Mutating an antibody Fv against the alpha subunit of succinyl-CoA synthetase

Target sequence, which may be one domain of the subunit: MSKEIKDKNYEFYINADLSEYAGKWIAIVDGKVVASGEDPEEVYMKAEKKGGKDISLAYVPTDDLLIL

Starting Fv: VH: QVQLVQSGAEVKKPGASVKVSCKASGYTFTGYYIHWVRQAPGQGLEWMGWIDPALGNTNYTQMFQGRVTMTRDTSISTAYMEVSRLRSDDTAVYYCARGRFGFSSTSSDDVWGKGTTVTVSS VL: QSALTQPPSASGSPGQSVTISCTGTSSDVGRLYFVSWYQQHPGKAPKLMIYEVSKRPSGVPDRFSGSKSGNTASLTVSGLQAEDEADYYCSSIAKKGVYVFGGGTKLTVL

Predicted starting complex, target first:
């Protein structure tokens, strides 16, 4: 309880406007998208190649996701 | 603390449907994907799909496309998995498991339900 | 058929080390950057032992270690103990964000 570790990537994912990534996988590092694409392993590798640590992957759906 | 509590065992005839529930507690339900994994008697683990409880979107293995439906009710922190047109080879233990962002394995926070036995026999 | 191939069995004596392999067999599995390893005792749910190739969850002893080379991931269990006798599964993400499990390896402690 004392201090839950802030999950900057999760907070970004649930709050951000991700419409430009509709239908793609995104890699999130330090609360921002650093790579996107159709293949999640390639997206992860791109983020890692840029020196990303604590990489989060998520899929951005094309339908009503933007009404979040 | 963190738990996934699944509904009880089911016995079904071929052609029927089954809906298994998975109630989450001890964490923010919408913050983690729920995966469904089954295991036939004496066989290995077989991933069926995931649902993102925040958005409600799903991703199913091709083998289950058209026969499985994964849903959730965020007001009671519960995920559901329904298989239709059951066959005898759908007899298995069905597990729900918590994972972040579409991967159960992207963090040390992986949690599994105890499984729900579904038996399909005539 | 699984895109991840594991040997069906492995064995070792108490105190020895055993390595279980997990080989990607299709382009859909990629380079195995998201390999996890699960331990399953009879009648129990799987337990996560290794995630992201080599990371250990809290509470998993460091005698469990993971690695990869090319399209093969490995789980090494050193200092074998009787309770390590279980089934072990690798898993990875495949193309389009679906998961796959390997076929499983039954580890016997002799």
């Amino acid at each position: 309880m004392s201090k839950e570790i802030k999950d900057k990537n999760y907070e970004f994912y649930i709050n951000a406007d991700l419409s430009e990534y509709a239908g793609k996988w995104i890699a999130i590092v330090d609360g921002k998208v650093v790579a996107s694409g159709e293949d999640p392993e390639e997206v992860y590798m791109k983020a890692e190649k840029k020196g990303g640590k604590d990489i989060s992957l998520a899929y951005v759906p094309t339908d009503d996701l933007l009404i979040l | 603390q963190v738990q996934l509590v699944q509904s009880g065992a089911e016995v079904k005839k071929p052609g029927a449907s089954v809906k298994v529930s998975c109630k989450a507690s001890g964490y923010t339900f919408t913050g983690y994907y729920i995966h469904w994994v089954r295991q036939a008697p004496g066989q290995g683990l077989e991933w069926m799909g995931w649902i993102d409880p925040a958005l409600g979107n799903t991703n199913y293995t091709q083998m289950f496309q058209g026969r499985v439906t994964m849903t959730r009710d965020t007001s009671i922190s519960t995920a559901y998995m329904e298989v239709s047109r059951l066959r005898s080879d759908d007899t298995a233990v069905y597990y729900c498991a918590r994972g972040r962002f579409g991967f159960s394995s992207t963090s040390s926070d992986d949690v599994w339900g105890k499984g729900t036995t579904v038996t399909v026999s005539s | 058929q699984s895109a991840l191939t594991q040997p069906p069995s492995a064995s070792g004596s108490p105190g020895q080390s055993v390595t279980i392999s997990c080989t990607g067999t299709s382009s859909d599995v990629g380079r195995l950057y998201f390999v996890s390893w699960y331990q399953q005792h009879p009648g129990k749910a799987p337990k996560l032992m290794i995630y992201e190739v080599s990371k250990r969850p809290s509470g998993v002893p460091d005698r469990f270690s993971g690695s990869k080379s090319g399209n093969t991931a490995s789980l090494t269990v050193s200092g074998l103990q009787a309770e390590d006798e279980a089934d072990y599964y690798c898993s990875s993400i495949a193309k389009k964000g679906v998961y796959v499990f390997g076929g499983g390896t039954k580890l016997t402690v002799l």

The site comprised target helices carrying Y10, Y13, P40, E41 and M45, strands carrying W25 and S56 to Y59, and the loop residue P61. At the start, the heavy chain lay against Y10, Y13 and the strands, while the light chain met mainly the helix around E41. All structures and binding outcomes were computed, and none was measured. Residues are numbered sequentially along each chain, without an antibody numbering scheme.

The first step modeled light V29R + G30R, which appeared to impair binding. Both CDR-L1 residues had only grazed target E41. Arginine might seem a natural partner for glutamate, but the variant could not be placed reliably, so its contacts offered no explanation. The starting design remained the running best.

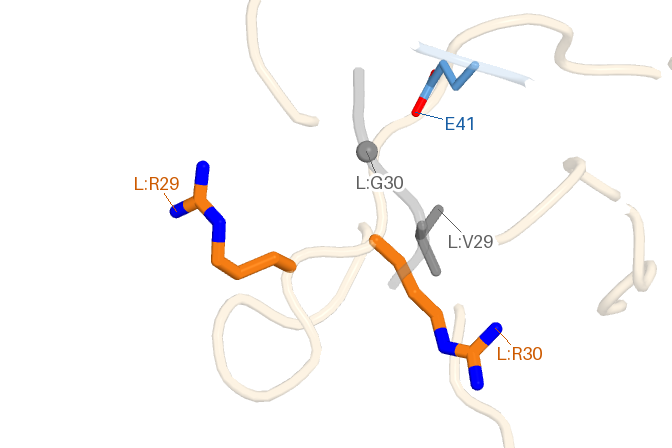
Light V29R + G30R laid onto the earlier pose near target E41, with old side chains gray, new ones orange and target residues blue. Throughout, dashed lines are the polar contacts of just the one model drawn; the text counts only contacts that most of the models share.

The heavy T28I + light G30F form was predicted to perform on a par with the running best. In CDR-H1, isoleucine reached target I5, where threonine had only brushed Y10, while the phenylalanine found no steady partner. Heavy L55 gained contact with target I14, but light L32 lost its backbone hydrogen bond to E41. Gains and losses may have canceled, and neither mutation was kept.

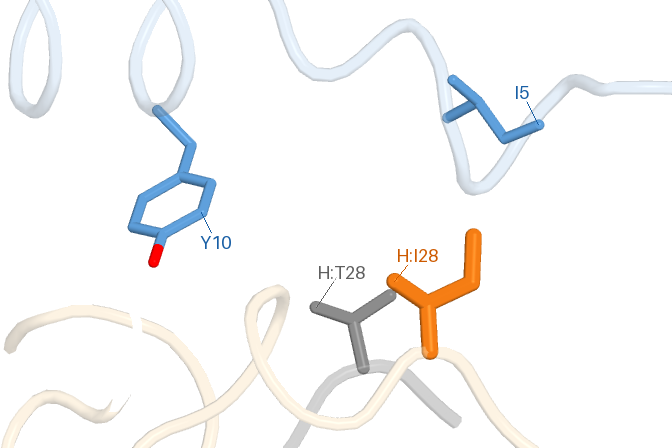
Heavy T28I with target I5 and Y10.

Predicted binding after heavy Y33H was about the same. This CDR-H1 tyrosine had hydrogen-bonded to target Y13, and the shorter histidine made no lasting contact. The bond therefore seemed dispensable in this pose. With nothing gained, tyrosine stayed.

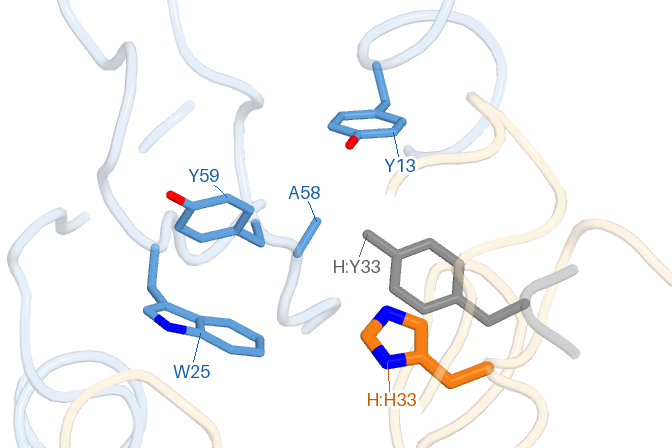
Heavy Y33H with target Y13, W25, A58 and Y59.

In the model, light G97N appeared to weaken binding and was dropped. The CDR-L3 glycine had sat at the edge of target W25. Glycine permits tight approaches and unusual backbone angles, either of which might have mattered, but the variant's pose was too uncertain to tell.

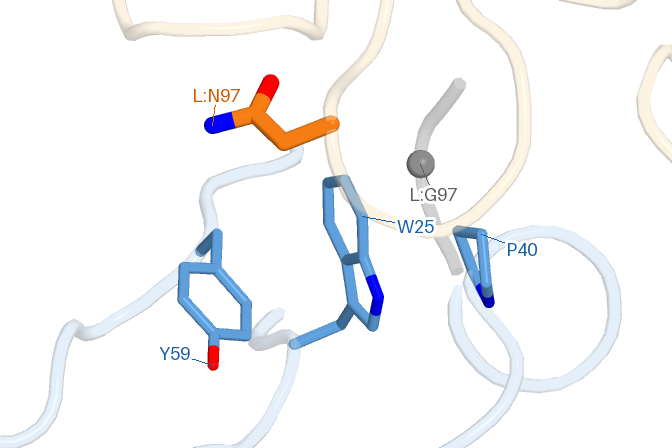
Light G97N with target W25, P40 and Y59.

The heavy G31K form was computed to match the running best, and was not retained. The CDR-H1 glycine had made a backbone hydrogen bond to target Y10, whereas lysine lay against that ring and formed a salt bridge with D7. Meanwhile heavy R100 lost its own bridge to D7, and heavy Y33 its bond to Y13. The aspartate had apparently just changed partners.

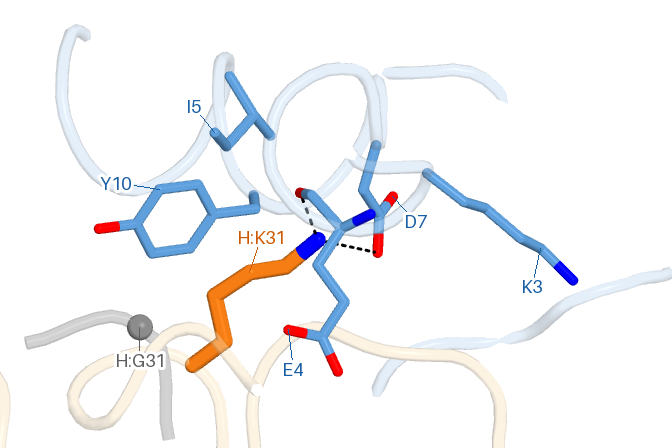
Heavy G31K with target K3, E4, I5, D7 and Y10.

Predicted binding after heavy A54I + L55F was stronger, and this became the running best. In CDR-H2, alanine had made no steady contact and leucine only glancing ones. Isoleucine now rested against target Y10, Y13 and I14, and phenylalanine settled among Y13, L18, P61, L66 and L68. Larger nonpolar side chains plausibly buried this hydrophobic surface more fully, though neither mutation was tested alone.

The pose also shifted. Heavy Y33 moved its hydrogen bond from target Y13 to the backbone of Y59, heavy G102 paired backbone to backbone with target L57, and the bridge from heavy R100 to D7 was lost.

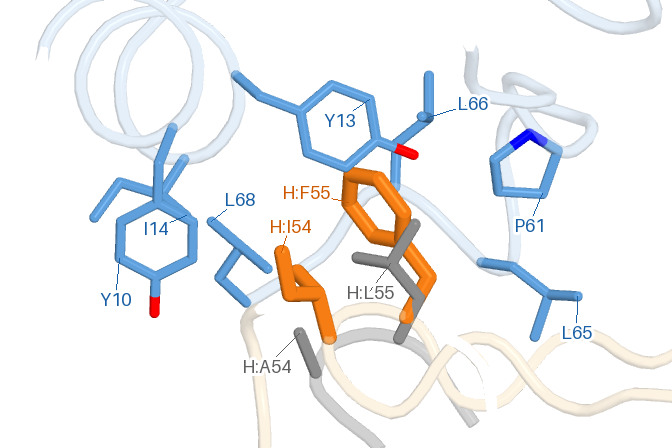
Heavy A54I + L55F with target Y10, Y13, I14, P61, L65, L66 and L68.

The next step modeled heavy N57R + light G30I, which appeared to impair binding and was discarded. Like the CDR-H2 asparagine, arginine touched target P61, and it added a hydrogen bond to Y13. The isoleucine held no contact. As the pose moved, heavy Y33 returned from the Y59 backbone to Y13, and heavy W50 left target W25. These losses along the strands may have outweighed the new bonds.

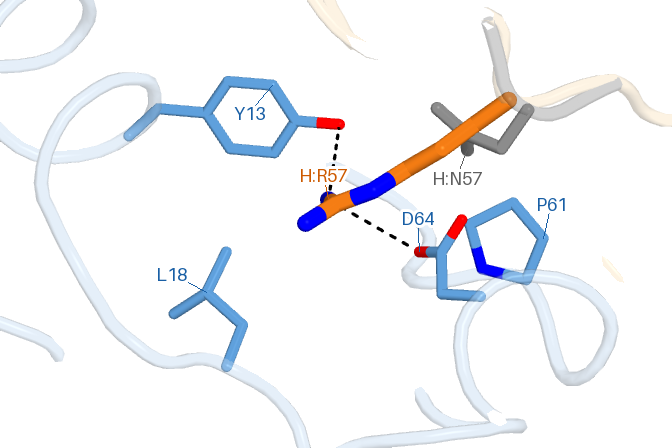
Heavy N57R with target Y13, L18, P61 and D64, the old binder laid onto the new pose.

The heavy Y33F + F55I form was predicted to perform far worse than the running best, which stood. It removed both the hydroxyl that had bonded to the target Y59 backbone and the ring that had nestled between Y13 and L66. Either loss could have been costly, but no dependable pose emerged to show what had happened.

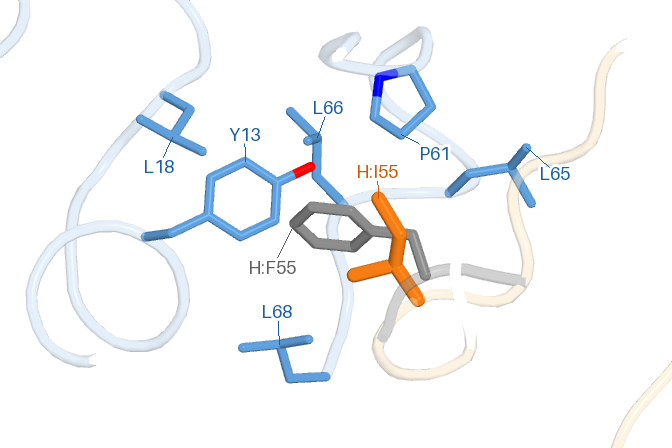
Heavy F55I laid onto the earlier pose, with target Y13, L18, P61, L65, L66 and L68.

Computed binding after heavy D52I + light G30K was weaker, and both were dropped. The CDR-H2 aspartate had hydrogen-bonded to target Y13. Isoleucine merely skimmed Y13 and Y59, and neighboring heavy I54 lost its hold on Y13. The lysine gained a salt bridge to target D39 and a backbone hydrogen bond to E41, which apparently could not offset the looser fit around the tyrosine.

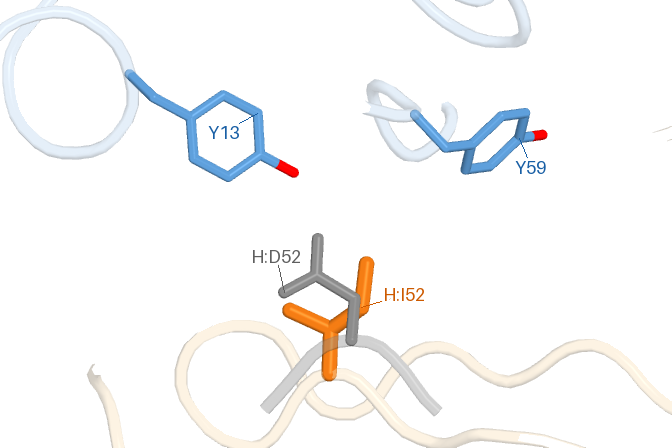
Heavy D52I with target Y13 and Y59.

When modeled, heavy G102K appeared to enhance binding, and it joined the running best. This CDR-H3 position kept its backbone bond with target L57 and gained contact with A58. No salt bridge formed, so lysine may have helped through its long aliphatic stem, or by making the loop less flexible. Light E52 gained a hydrogen bond to target Y44. Heavy I54 lost contact with I14 and heavy D52 lost its bond to Y13, suggesting that this bond was not essential.

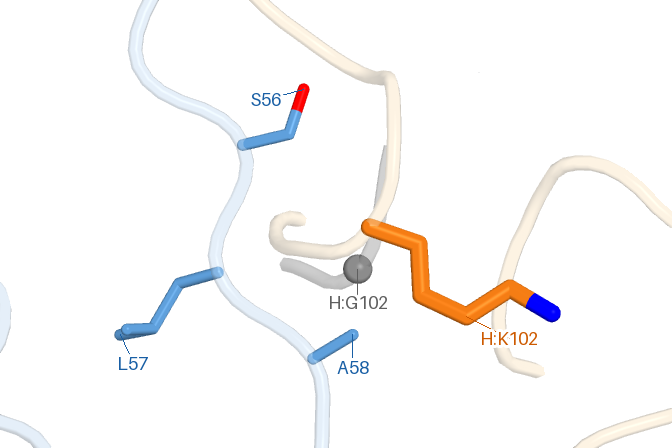
Heavy G102K with target S56, L57 and A58.

The heavy N57I form was predicted to fall short of the running best and was set aside. Where asparagine had touched target P61, isoleucine also reached Y59 and L65. However, heavy F55 lost L66 and L68. A wider reach at position 57 seemed to come at the expense of the nearby ring.

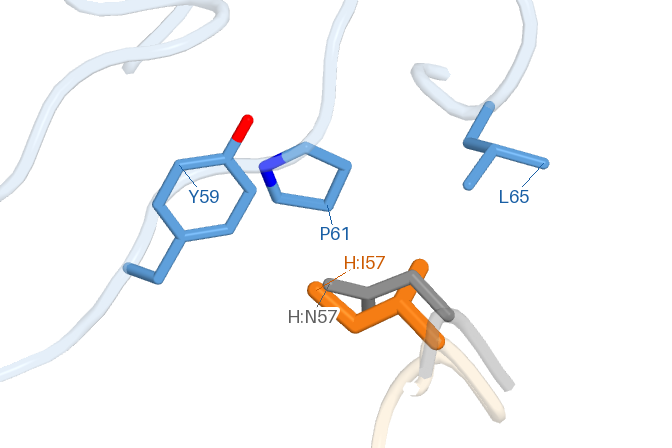
Heavy N57I with target Y59, P61 and L65.

Modeled binding after heavy Y33F + N57H was much weaker, so neither was kept. Phenylalanine lay against target W25 but could not make the tyrosine's hydrogen bond to the Y59 backbone. Histidine spread over Y59, P61 and L65, as isoleucine had, and heavy F55 again lost L68. The bond from light E52 to Y44 also went. Both steps containing Y33F had fared very poorly, hinting that the hydroxyl mattered once the pose had shifted, although other mutations accompanied it each time.

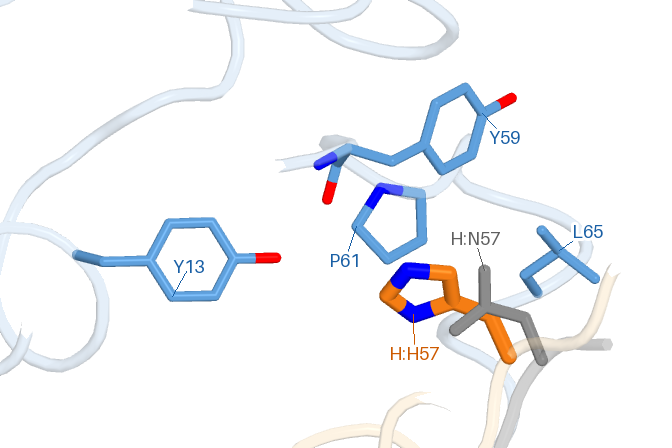
Heavy N57H with target Y13, Y59, P61 and L65.

Light R31H + I93L, modeled next, appeared to enhance binding and gave a new running best. By then the CDR-L1 arginine only brushed target E41 and M45, whereas histidine fitted against E41 and made a backbone hydrogen bond to it. In CDR-L3, leucine closed onto target P40, which isoleucine had scarcely reached. Light E52 lost its bond to Y44. Shape seemed to count for more than positive charge on this acidic helix, though the credit could not be divided between the mutations.

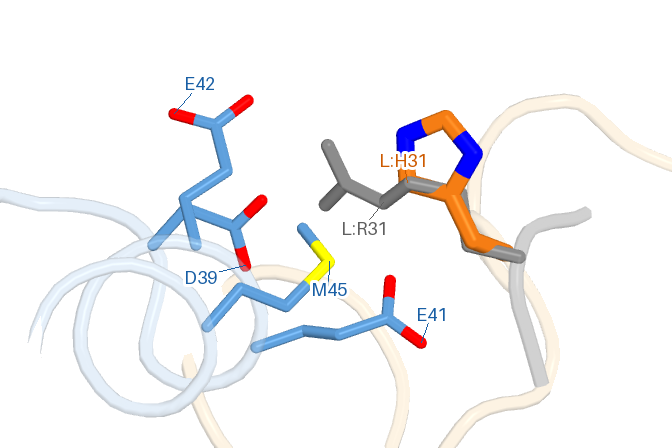
Light R31H with target D39, E41, E42 and M45.

The heavy F101V + F103E form was predicted to perform far below the running best and was rejected. In CDR-H3, F101 had lain against target L57 and bonded to its backbone, while F103 had covered N9, Y10, Y13 and S56. Valine met W25 instead, and glutamate only grazed I55. Light F34 also lost E41, though light E52 regained Y44. Smaller or charged side chains probably could not fill the surface the rings had occupied.

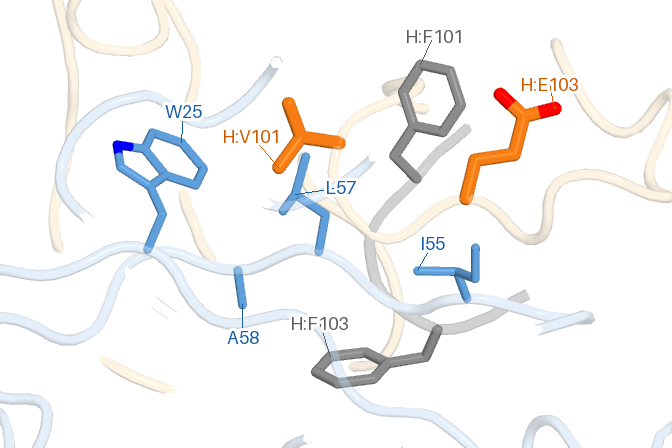
Heavy F101V + F103E with target W25, I55, L57 and A58, the old binder laid onto the new pose.

Predicted binding after heavy Y33R + F103Y was much weaker, leaving the running best unchanged. Arginine lay against target W25 without bonding to the Y59 backbone. The new tyrosine still touched Y10 and Y13, reached A58 and bonded backbone to backbone with Y10. However, heavy F101 lost its backbone bond to target L57, and heavy T28 left Y10. Losing both anchors on the strand may explain the decline, but neither mutation could be singled out.

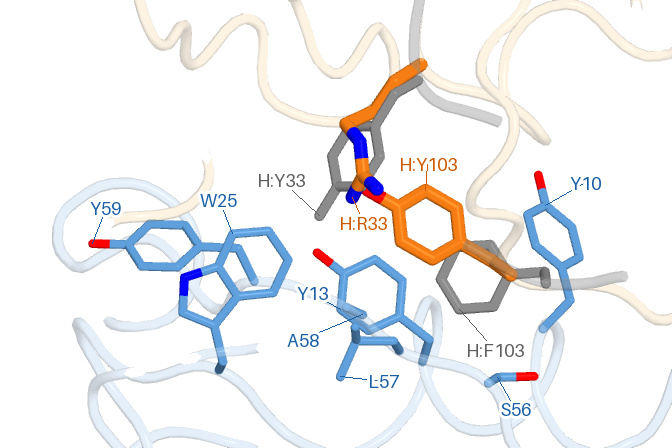
Heavy Y33R + F103Y with target Y10, Y13, W25, S56, L57, A58 and Y59.

The best design overall carried heavy A54I + L55F + G102K and light R31H + I93L. It was predicted to bind far better than the start, and its interface was modeled with confidence.

Final Fv: VH: QVQLVQSGAEVKKPGASVKVSCKASGYTFTGYYIHWVRQAPGQGLEWMGWIDPIFGNTNYTQMFQGRVTMTRDTSISTAYMEVSRLRSDDTAVYYCARGRFKFSSTSSDDVWGKGTTVTVSS VL: QSALTQPPSASGSPGQSVTISCTGTSSDVGHLYFVSWYQQHPGKAPKLMIYEVSKRPSGVPDRFSGSKSGNTASLTVSGLQAEDEADYYCSSLAKKGVYVFGGGTKLTVL

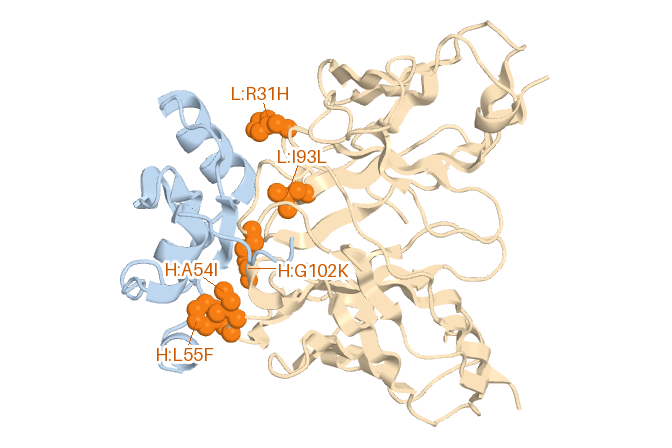
The final complex, with the target pale blue, the binder pale orange and side chains that differ from the start as orange spheres.

For this target, the predictions favor large nonpolar side chains around its Y13: isoleucine at heavy 54, and phenylalanine at heavy 55, reaching P61 and L66, and at heavy 103, reaching Y10. Along the strands, they favor heavy Y33 and F101 bonding to the backbones of target Y59 and L57, heavy W50 against W25, and lysine at heavy 102 against A58. On the acidic helix, they favor backbone bonds from light 31 to 33 to E41, histidine at light 31, aromatic rings at light 33 and 34, and leucine at light 93 against P40, with light K95 bridging to D39.

They argue against enlarging heavy N57 or light G97 and, less certainly because the mutations came in pairs, against replacing heavy D52, the heavy phenylalanines or, in the shifted pose, heavy Y33. No step that enlarged light G30 or added a salt bridge through the mutated residue improved predicted binding. A new contact was best judged together with whatever its neighbors lost.